# Nanobody replacements against a Bacillus cytosolic protein

Target, a cytosolic protein from Bacillus: MSVLQKIQGFFSTHAETSDRHPVDELKSRYYKATAKQALEAVLDTLEGLDGCTVISVSEERGEVNAEAKKPRKSFVVATVVSVRPFETAVDFNVSTETFLPTDFGSSRGMVSTFYKELDRKLTKAKPNN

Starting nanobody, numbered sequentially along the chain: QVQLQESGGGLVQAGGSLRLSCTASGRTSSIRKMGWFRQAPGKDREFVAAIRWKSGYTDNAGSVKGRFTISRDNAKNTVYLQMNSLKPEDTAVYYCAAAEGGAYFDYEDADYWGQGTQVTVSS

Co-folded model of the target and the binder:
């Protein structure tokens, strides 16, 4: 990995969730739902947001791709993975399209919004630790 | 307020095809899902197929998967159910349904219903 590639990595304009994310709001969330129920809740969440268009859905991969135009043009990937028959993890990856070295927290804010809506539609499997 | 009007039911021989239509009118901008349920004599109403209005994502009951196809025409506020390879077991009253939200589309989550159209499949 070149020095230039390392420098470019410091100016990321994206947010990605994970189980071990250091920011609590970006930790993966688990819901008492089947993968199909979680996928439907993700679709309902994305379709309900102004300026957001679902581009593709793969039930086989548990993946939804969307484009959001507000607050800035962004690409959203949501992933659902069943970990037990009635427990499913939902993850997001949001990348904001900008020539600036930062999106001013836009991608992180979008993830927080998506999870707030999911929490309203589904029951969390357990509190995050 | 949303009104749903079905059409396209009738009598058809086993192995044949039929296309049902359901047109939504009124305050349709709030509709997020539309679909079909059916009720055979002496049985409970059961889910057949649904389509999400904006994304076009579809879901079919296992009993009709591969034989029935749901589709939509946004310009006409209409959903279609193409029913192929019909069997006598498909005989039922078919009901159009619509929902303003929710992650699931079952009988209790539908907000609007049509009056139903009879489909009869003879051997």
């Amino acid at each position: 990995m070149s020095v230039l590639q390392k420098i470019q990595g410091f100016f990321s304009t994206h947010a990605e969730t994970s189980d071990r994310h250091p920011v609590d709001e970006l930790k993966s969330r688990y819901y008492k739902a089947t993968a199909k129920q979680a996928l439907e809740a993700v679709l309902d969440t994305l379709e309900g947001l102004d300026g957001c268009t679902v581009i593709s859905v793969s039930e086989e991969r548990g993946e939804v791709n969307a484009e959001a135009k507000k607050p800035r043009k962004s690409f959203v990937v949501a992933t659902v993975v069943s970990v037990r028959p009635f427990e499913t993890a939902v993850d997001f990856n949001v990348s904001t399209e900008t020539f600036l070295p930062t999106d001013f927290g836009s991608s992180r804010g979008m993830v927080s919004t998506f999870y707030k809506e999911l929490d309203r539609k589904l029951t969390k499997a357990k509190p995050n630790n | 307020q949303v009104q749903l009007q079905e059409s396209g039911g009738g009598l058809v021989q086993a192995g044949g095809s039929l296309r049902l239509s359901c047109t939504a009118s009124g305050r349709t901008s709030s509709i997020r899902k539309m679909g079909w349920f059916r009720q055979a004599p002496g049985k409970d109403r059961e889910f057949v197929a649904a389509i999400r209005w904006k994304s076009g994502y579809t879901d079919n009951a296992g009993s009709v998967k591969g034989r029935f196809t749901i589709s939509r025409d946004n310009a006409k506020n209409t959903v279609y159910l193409q029913m192929n390879s019909l069997k006598p077991e498909d005989t039922a009253v078919y009901y159009c349904a619509a929902a303003e939200g929710g992650a699931y589309f079952d009988y209790e989550d539908a907000d609007y219903w049509g009056q139903g159209t009879q489909v009869t499949v003879s051997s």

All structures here were computed, and every statement about binding is a prediction drawn from their interfaces rather than a measurement.

## Trial 1: Arg32Gly, Arg52Lys, Lys54Arg, Asp59Ser

Four charged residues of the starting nanobody, the first parent, were replaced. Arg32 in CDR1 formed a salt bridge with target Asp44. In CDR2, Arg52 paired with target Glu40, Asp44 and Glu47, Lys54 hydrogen-bonded to the Glu47 backbone, and Asp59 paired with target Lys36.

Predicted affinity fell far below the parent's, and the variant could not be placed reliably on the target. Glycine and serine cannot form salt bridges, which may have outweighed keeping the charges at 52 and 54.

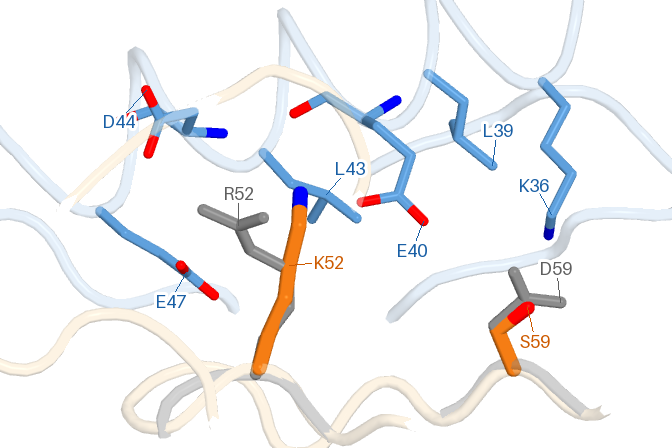
Arg52Lys and Asp59Ser laid onto the parent's pose near target Lys36, Glu40, Asp44 and Glu47, with old side chains gray, new ones orange and target residues blue. Each close-up shows one of several predicted models, with close polar atoms joined by dashes; the discussion ignores those that don't recur across predictions.

## Trial 2: Trp53Leu, Ala103Pro

Trp53 in CDR2 had no lasting contact with the target, while Ala103 in CDR3 rested on target Ala41.

The mutant was expected to bind more avidly and became the parent. Leu53 made no lasting contact either, but Pro103 reached target Glu40 and Leu122 as well as Ala41. Proline's compact ring may have filled this spot better and stiffened the loop, although neither replacement was tested alone.

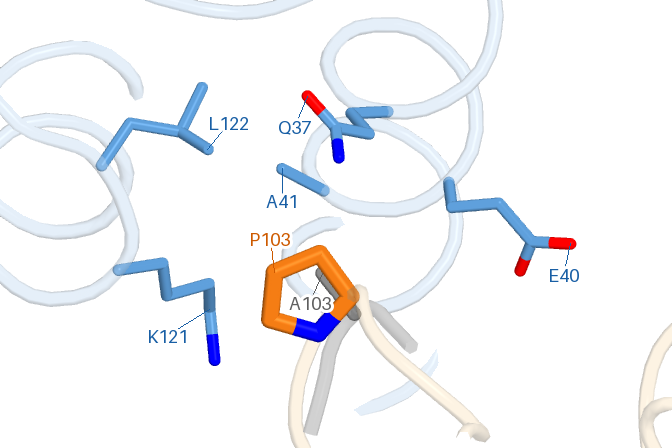
Ala103Pro beside target Glu40, Ala41 and Leu122.

## Trial 3: Lys54Arg, Ser55Met, Gly102Lys, Pro103Phe

In CDR2, Lys54 lay against target Glu47, and Ser55 hydrogen-bonded to Glu47 through both backbone and side chain. In CDR3, the Gly102 backbone bonded to target Asp44, and Pro103 touched target Glu40, Ala41 and Leu122.

The variant bound far worse in the prediction. Arg54 kept a bond to the Glu47 backbone, but Met55 traded serine's hydrogen bonds for packing against target Leu43, Glu47 and Val54. Lys102 and Phe103 made no stable contact, and binder Arg32 lost its salt bridge. The larger CDR3 side chains may not have fitted against the target helix.

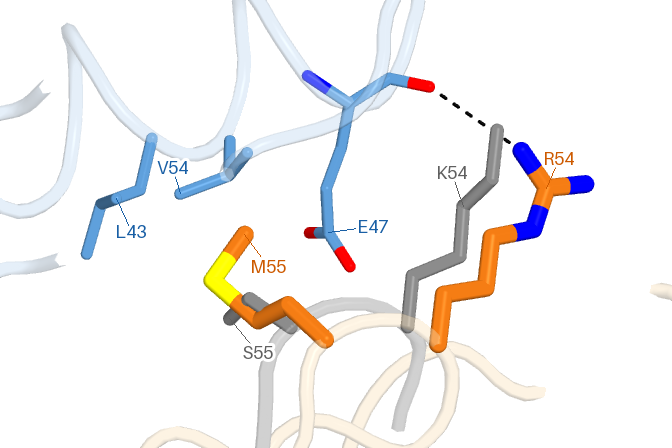
Ser55Met and Lys54Arg near target Leu43, Glu47 and Val54.

## Trial 4: Arg52Lys, Asp59Pro

Binder Arg52 bridged target Glu40, Asp44 and Glu47, and binder Asp59 paired with target Lys36.

Computationally, this looked like a much worse binder than the parent, and no dependable binding mode emerged. Lysine cannot span several carboxylates as readily as arginine's broad guanidinium group, while proline removes a charge and restricts the backbone. Either could have been responsible.

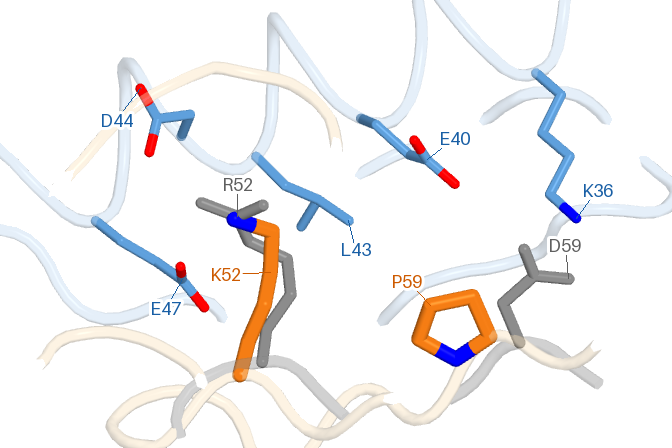
Arg52Lys and Asp59Pro near target Lys36, Glu40, Asp44 and Glu47.

## Trial 5: Arg32Asn, Lys33Asn, Lys54His, Gly102Tyr

Binder Arg32 and Lys33 formed salt bridges with target Asp44 and Glu40, respectively. Binder Lys54 bonded to the backbone of target Glu47, and the binder's Gly102 backbone bonded to Asp44.

Modelled affinity declined steeply, and the nanobody's position became uncertain. Removing three positive charges opposite an acidic helix was a plausible cause, as was putting a bulky ring in place of glycine.

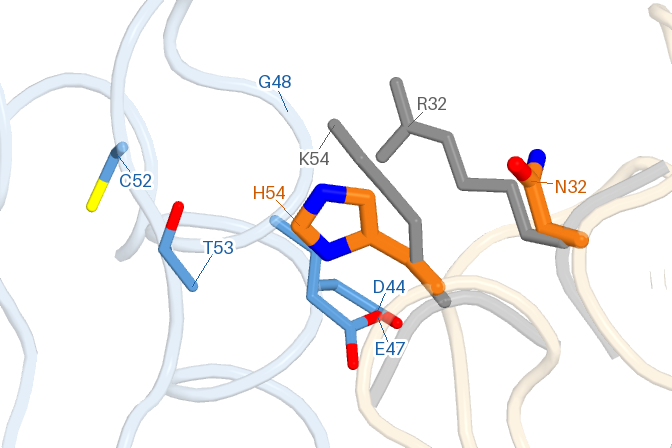
Lys54His and Arg32Asn near target Asp44, Glu47 and Gly48.

## Trial 6: Tyr104Gln

Tyr104 in CDR3 lay against target Gln37.

The mutant was predicted to bind less avidly than the parent. Gln104 only grazed Gln37, and binder Lys33 lost its salt bridge to target Glu40. A flexible amide probably covered this part of the helix less well than a flat ring.

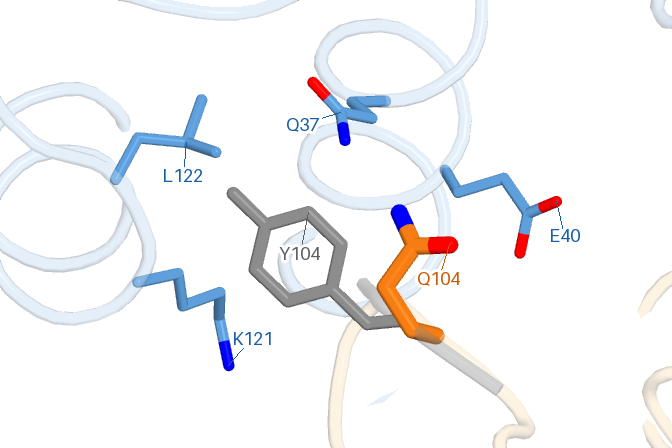
Tyr104Gln beside target Gln37 and Glu40.

## Trial 7: Arg52Phe

Besides its salt bridges to target Glu40, Asp44 and Glu47, binder Arg52 pressed against target Leu43.

The variant bound much worse in the model. Phe52 touched Glu40, Leu43 and Glu47 but could form no salt bridges, and binder Lys33 and Pro103 both lost hold of Glu40. Packing alone apparently could not replace a positive charge amid these acidic residues.

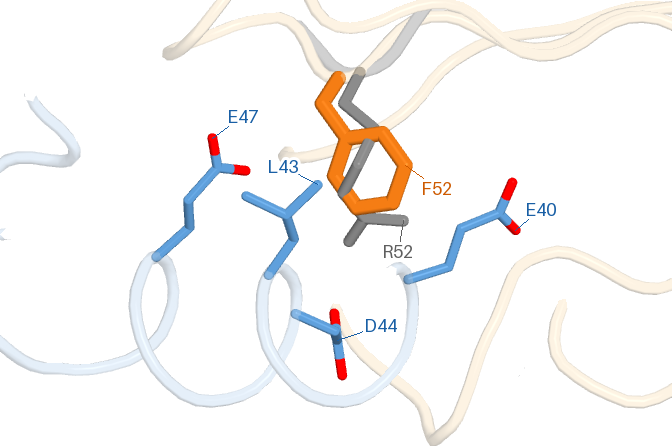
Arg52Phe among target Glu40, Leu43, Asp44 and Glu47.

## Trial 8: Arg32Lys, Arg52Leu, Ser55Arg, Gly102Tyr

Binder Arg32 and Gly102 both bonded to target Asp44, Arg52 engaged the target's acidic cluster, and Ser55 hydrogen-bonded to target Glu47.

This looked like a far weaker binder in the prediction, which gave no trustworthy placement. Leucine, like phenylalanine, left position 52 uncharged, and an arginine at 55 seemingly did not compensate. The other replacements may also have contributed.

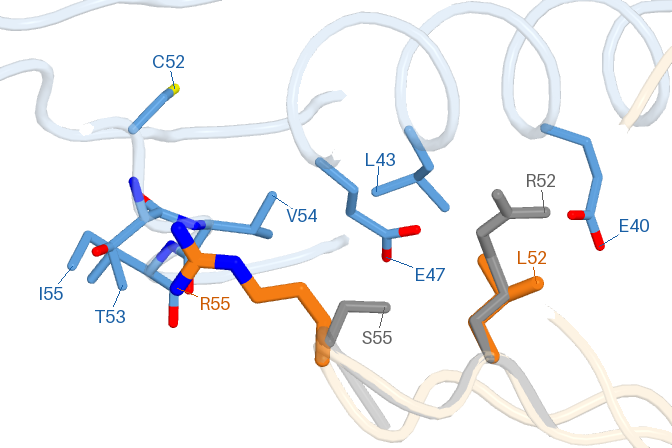
Arg52Leu and Ser55Arg laid onto the parent's pose near target Glu40, Leu43, Glu47 and Val54.

## Trial 9: Gly101Arg

Gly101 in CDR3 made only glancing contact with target Asp44.

Predicted affinity improved, and the variant became the parent. Arg101 itself had no persistent target contact, but its neighbours' contacts changed. Binder Pro103 gained contact with Asp44, and Tyr104 packed against target Glu40 and bonded to the backbone of target Gln37. Meanwhile, binder Lys33 and Arg52 lost their salt bridges to Glu40, and Gly102 lost its hydrogen bond. The benefit was probably indirect, through a reshaped loop or added positive charge near an acidic surface.

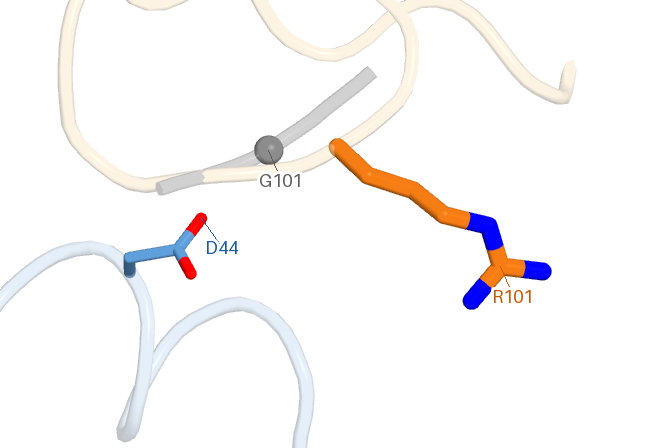
Gly101Arg near target Asp44.

## Trial 10: Lys33Leu, Tyr104Phe, Tyr107Glu, Asp109Glu

Binder Tyr104 lay against target Gln37 and Glu40 and bonded to the Gln37 backbone. Lys33 in CDR1 and Tyr107 and Asp109 in CDR3 had no stable target contacts.

The mutant was expected to bind about as avidly as the parent, which was kept. Phe104 retained the packing without the hydrogen bond, suggesting that the ring mattered more than the hydroxyl. The other new residues did not engage the target, while binder Pro103 exchanged contact with Glu40 for target Lys121.

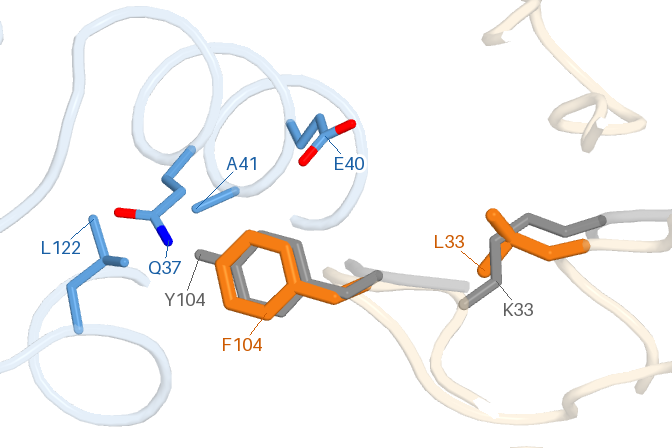
Tyr104Phe and Lys33Leu, with target Gln37, Glu40 and Ala41.

## Trial 11: Arg32Ile

Arg32 in CDR1 formed a salt bridge with target Asp44.

The variant was predicted to bind worse. Ile32 merely brushed Asp44, and binder Tyr104 lost its hydrogen bond and its contact with target Glu40. Binder Lys33 and Arg52 regained salt bridges to Glu40, but these apparently did not offset the losses. Isoleucine probably lacked the reach and charge that Asp44 called for.

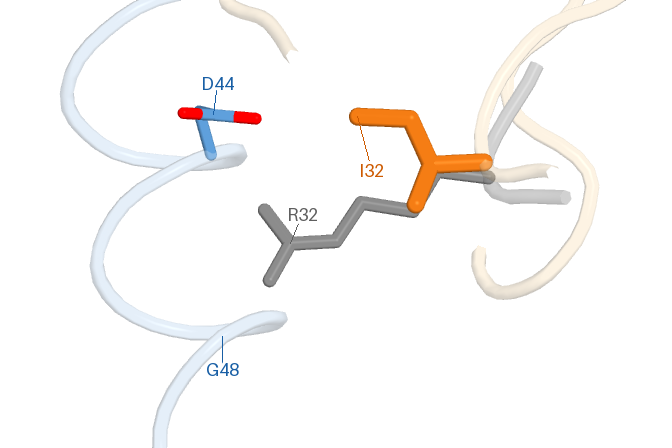
Arg32Ile near target Asp44 and Gly48.

## Trial 12: Tyr104Phe, Tyr107Asp, Asp109Glu, Ala110Phe

All four replacements lay in CDR3. Of the old residues, only Tyr104 consistently touched the target, at Gln37 and Glu40.

In the model this looked like a better binder, and it became the parent. Phe104 kept both packing contacts, and the other three new residues made no lasting ones. Binder Tyr57 gained a hydrogen bond to Glu40 but left target Val57, and binder Pro103 lost contact with Glu40.

Tyr104Phe and Asp109Glu had also appeared in trial 10 without a net gain. The difference may therefore have come from Asp107, Phe110 or the retained Lys33, perhaps through loop shape, but the contacts did not settle this.

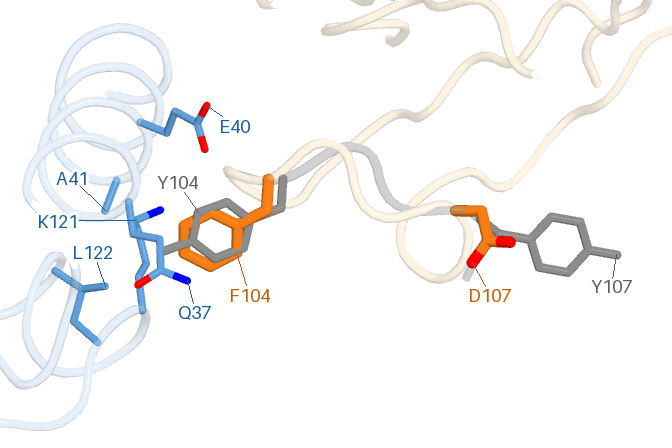
Tyr104Phe and Tyr107Asp, with target Gln37, Glu40 and Ala41.

## Trial 13: Pro103Gln

Binder Pro103 sat against target Ala41 and Asp44.

Computed affinity dropped sharply from the parent's. Yet Gln103 kept both contacts, added target Glu40 and Lys121, and hydrogen-bonded to the Lys121 backbone. The contacts did not explain the decline. Losing proline's rigidity, or fitting a longer polar side chain into this spot, may have been costly.

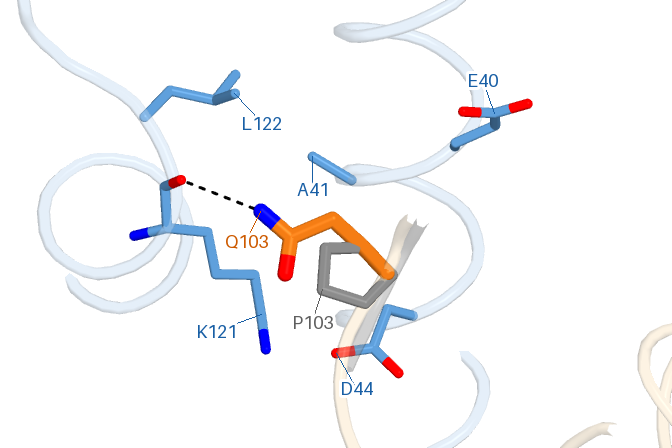
Pro103Gln among target Glu40, Ala41, Asp44 and Lys121.

## Trial 14: Phe104Arg

Binder Phe104 covered target Gln37 and Glu40.

The mutant was predicted to bind far less avidly. Despite its complementary charge, Arg104 scarcely reached Glu40 and left Gln37. Binder Gly102 and Pro103 recovered contacts with target Asp44 and Glu40, but binder Arg32 and Ser55 each lost a hydrogen bond. Together with Tyr104Gln, this suggested that the position needed an aromatic face.

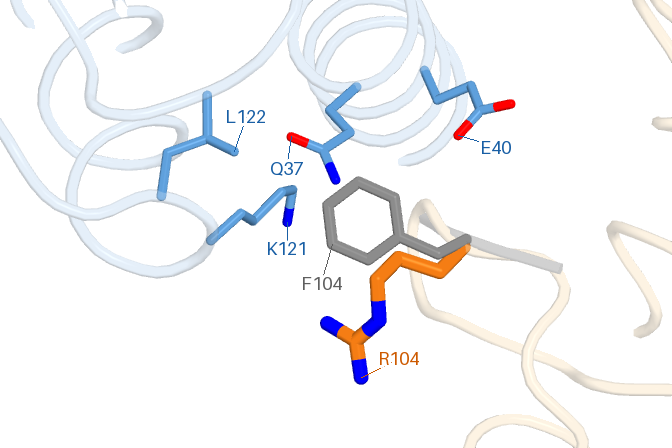
Phe104Arg near target Gln37 and Glu40.

## Trial 15: Tyr57Arg, Asp59Glu, Gly102Ala, Pro103Glu

In CDR2, Tyr57 bonded to target Glu40 and lay against target Leu43, while Asp59 paired with target Lys36. In CDR3, Gly102 skimmed target Asp44, and Pro103 touched target Ala41 and Asp44.

The variant bound far worse in the prediction, with no convincing position on the target. Glu103 would have brought a negative charge close to Asp44, and Arg57 removed the ring over Leu43. Both were plausible causes, but neither was isolated.

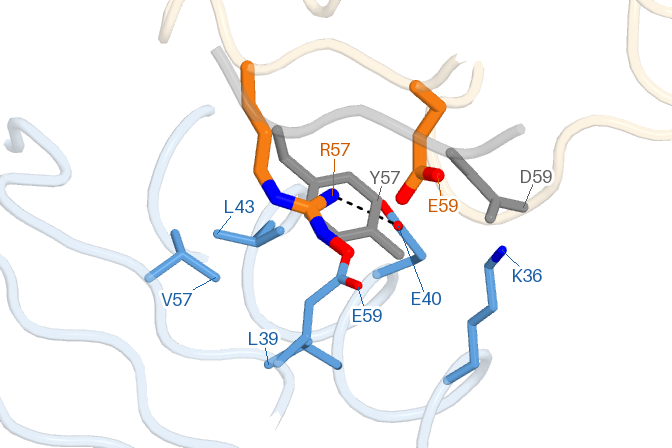
Tyr57Arg and Asp59Glu near target Lys36, Glu40 and Leu43.

## Trial 16: Ile31Leu, Lys33Ala, Asp107Glu, Asp111Ala

Ile31 and Lys33 in CDR1, and Asp107 and Asp111 in CDR3, had no sustained contact with the target.

The modelled variant looked neither better nor worse, so the parent was kept. The new residues did not engage the target either, although binder Arg32 lost its bond to the backbone of target Asp44. These positions probably tolerated the changes because they lay outside the main contact surface.

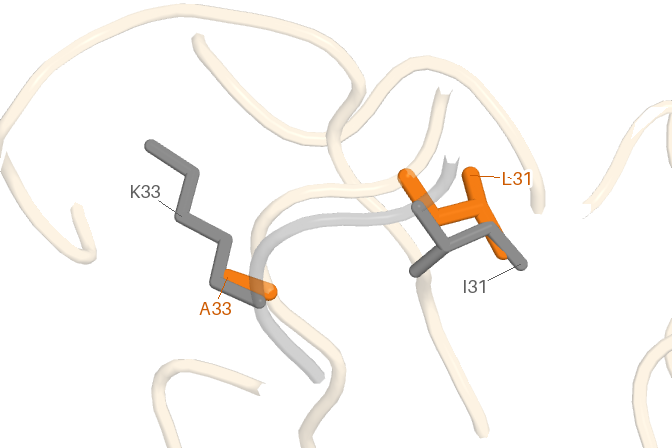
Ile31Leu and Lys33Ala, with no target residue near enough to be drawn.

## Trial 17: Arg52Ile, Tyr57Phe, Phe104Gln, Phe105Ser

Binder Arg52 paired with target Asp44 and Glu47, and binder Tyr57 bonded to target Glu40. In CDR3, Phe104 covered target Gln37 and Glu40, while Phe105 lightly touched Glu40.

Predicted affinity declined heavily, and no reliable complex emerged. Losing the charge at 52 and the ring at 104 had each been unfavorable alone, so they probably contributed here. The effects of Tyr57Phe and Phe105Ser could not be separated from theirs.

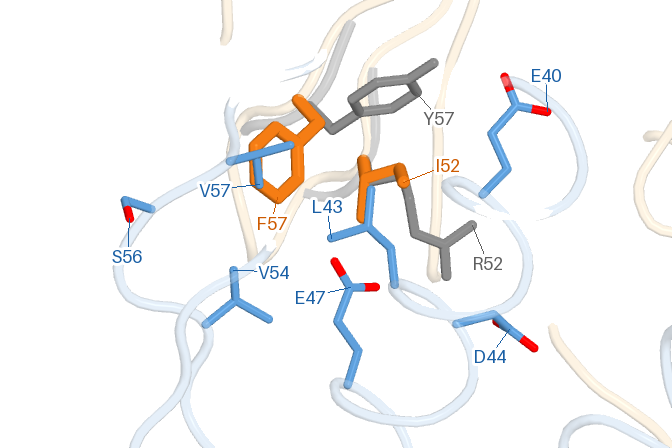
Tyr57Phe and Arg52Ile laid onto the parent's pose near target Glu40, Leu43, Asp44 and Glu47.

## Trial 18: Arg52Lys, Tyr57Glu, Asp59Leu, Gly102Tyr

Binder Arg52 bridged target Asp44 and Glu47, and binder Tyr57 touched target Glu40 and Leu43. Binder Asp59 paired with target Lys36, and binder Gly102 grazed Asp44.

The mutant was expected to bind much less avidly, and its placement was unresolved. Glu57 would have faced the like charge of Glu40, and Leu59 could not pair with Lys36. Lys52 and Tyr102 again appeared in an unfavorable combination, leaving their own effects uncertain.

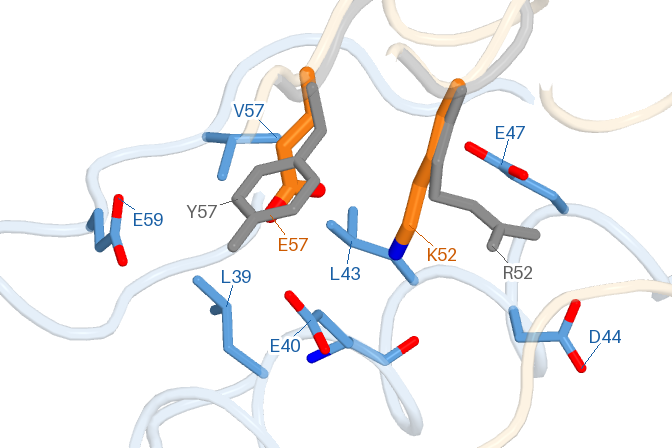
Tyr57Glu and Arg52Lys laid onto the parent's pose near target Glu40, Leu43, Asp44 and Glu47.

## The final design

The best design came from trial 12 and carried Trp53Leu, Gly101Arg, Ala103Pro, Tyr104Phe, Tyr107Asp, Asp109Glu and Ala110Phe. It was predicted to bind far better than the starting nanobody, with a confidently modelled interface.

Final sequence: QVQLQESGGGLVQAGGSLRLSCTASGRTSSIRKMGWFRQAPGKDREFVAAIRLKSGYTDNAGSVKGRFTISRDNAKNTVYLQMNSLKPEDTAVYYCAAAERGPFFDDEEFDYWGQGTQVTVSS

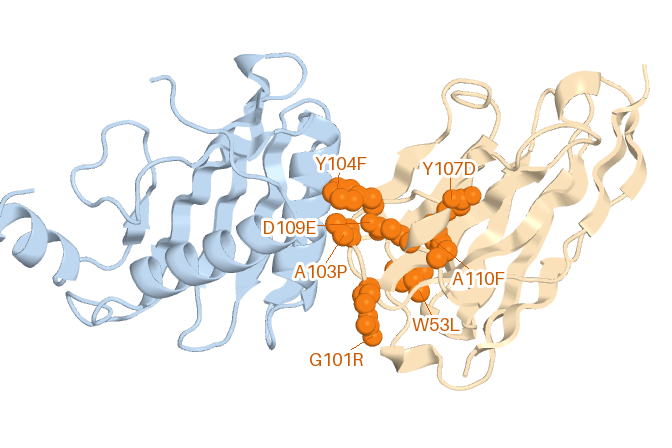
The whole final complex, with the target pale blue, the nanobody pale orange and side chains that differ from the start as orange spheres.

## What the predictions favor

The predictions favored a binder that met the target's helix from Lys36 to Glu47 with positive charge at its acidic residues and rings on the neighbouring surface. Single replacements supported binder Arg52 against target Asp44 and Glu47, Arg32 against Asp44, a compact proline at 103 over target Ala41, and phenylalanine or tyrosine at 104 over target Gln37 and Glu40. Arginine was also preferred to glycine at binder position 101, despite making no lasting contact.

The remaining contacts came from binder Lys54 and Ser55 at target Glu47, Tyr57 at target Glu40 and Leu43, and Asp59 at target Lys36. These residues and binder Gly102 were changed only in combinations, all strongly unfavorable, so keeping them was the cautious choice. Binder positions 31, 33, 107 and 111 tolerated the changes tried in trial 16.

The changes to avoid were hydrophobic replacements for Arg32 or Arg52, a long polar side chain at 103, and a flexible polar or charged one in place of the ring at 104, even where a new hydrogen bond or charge pair seemed available.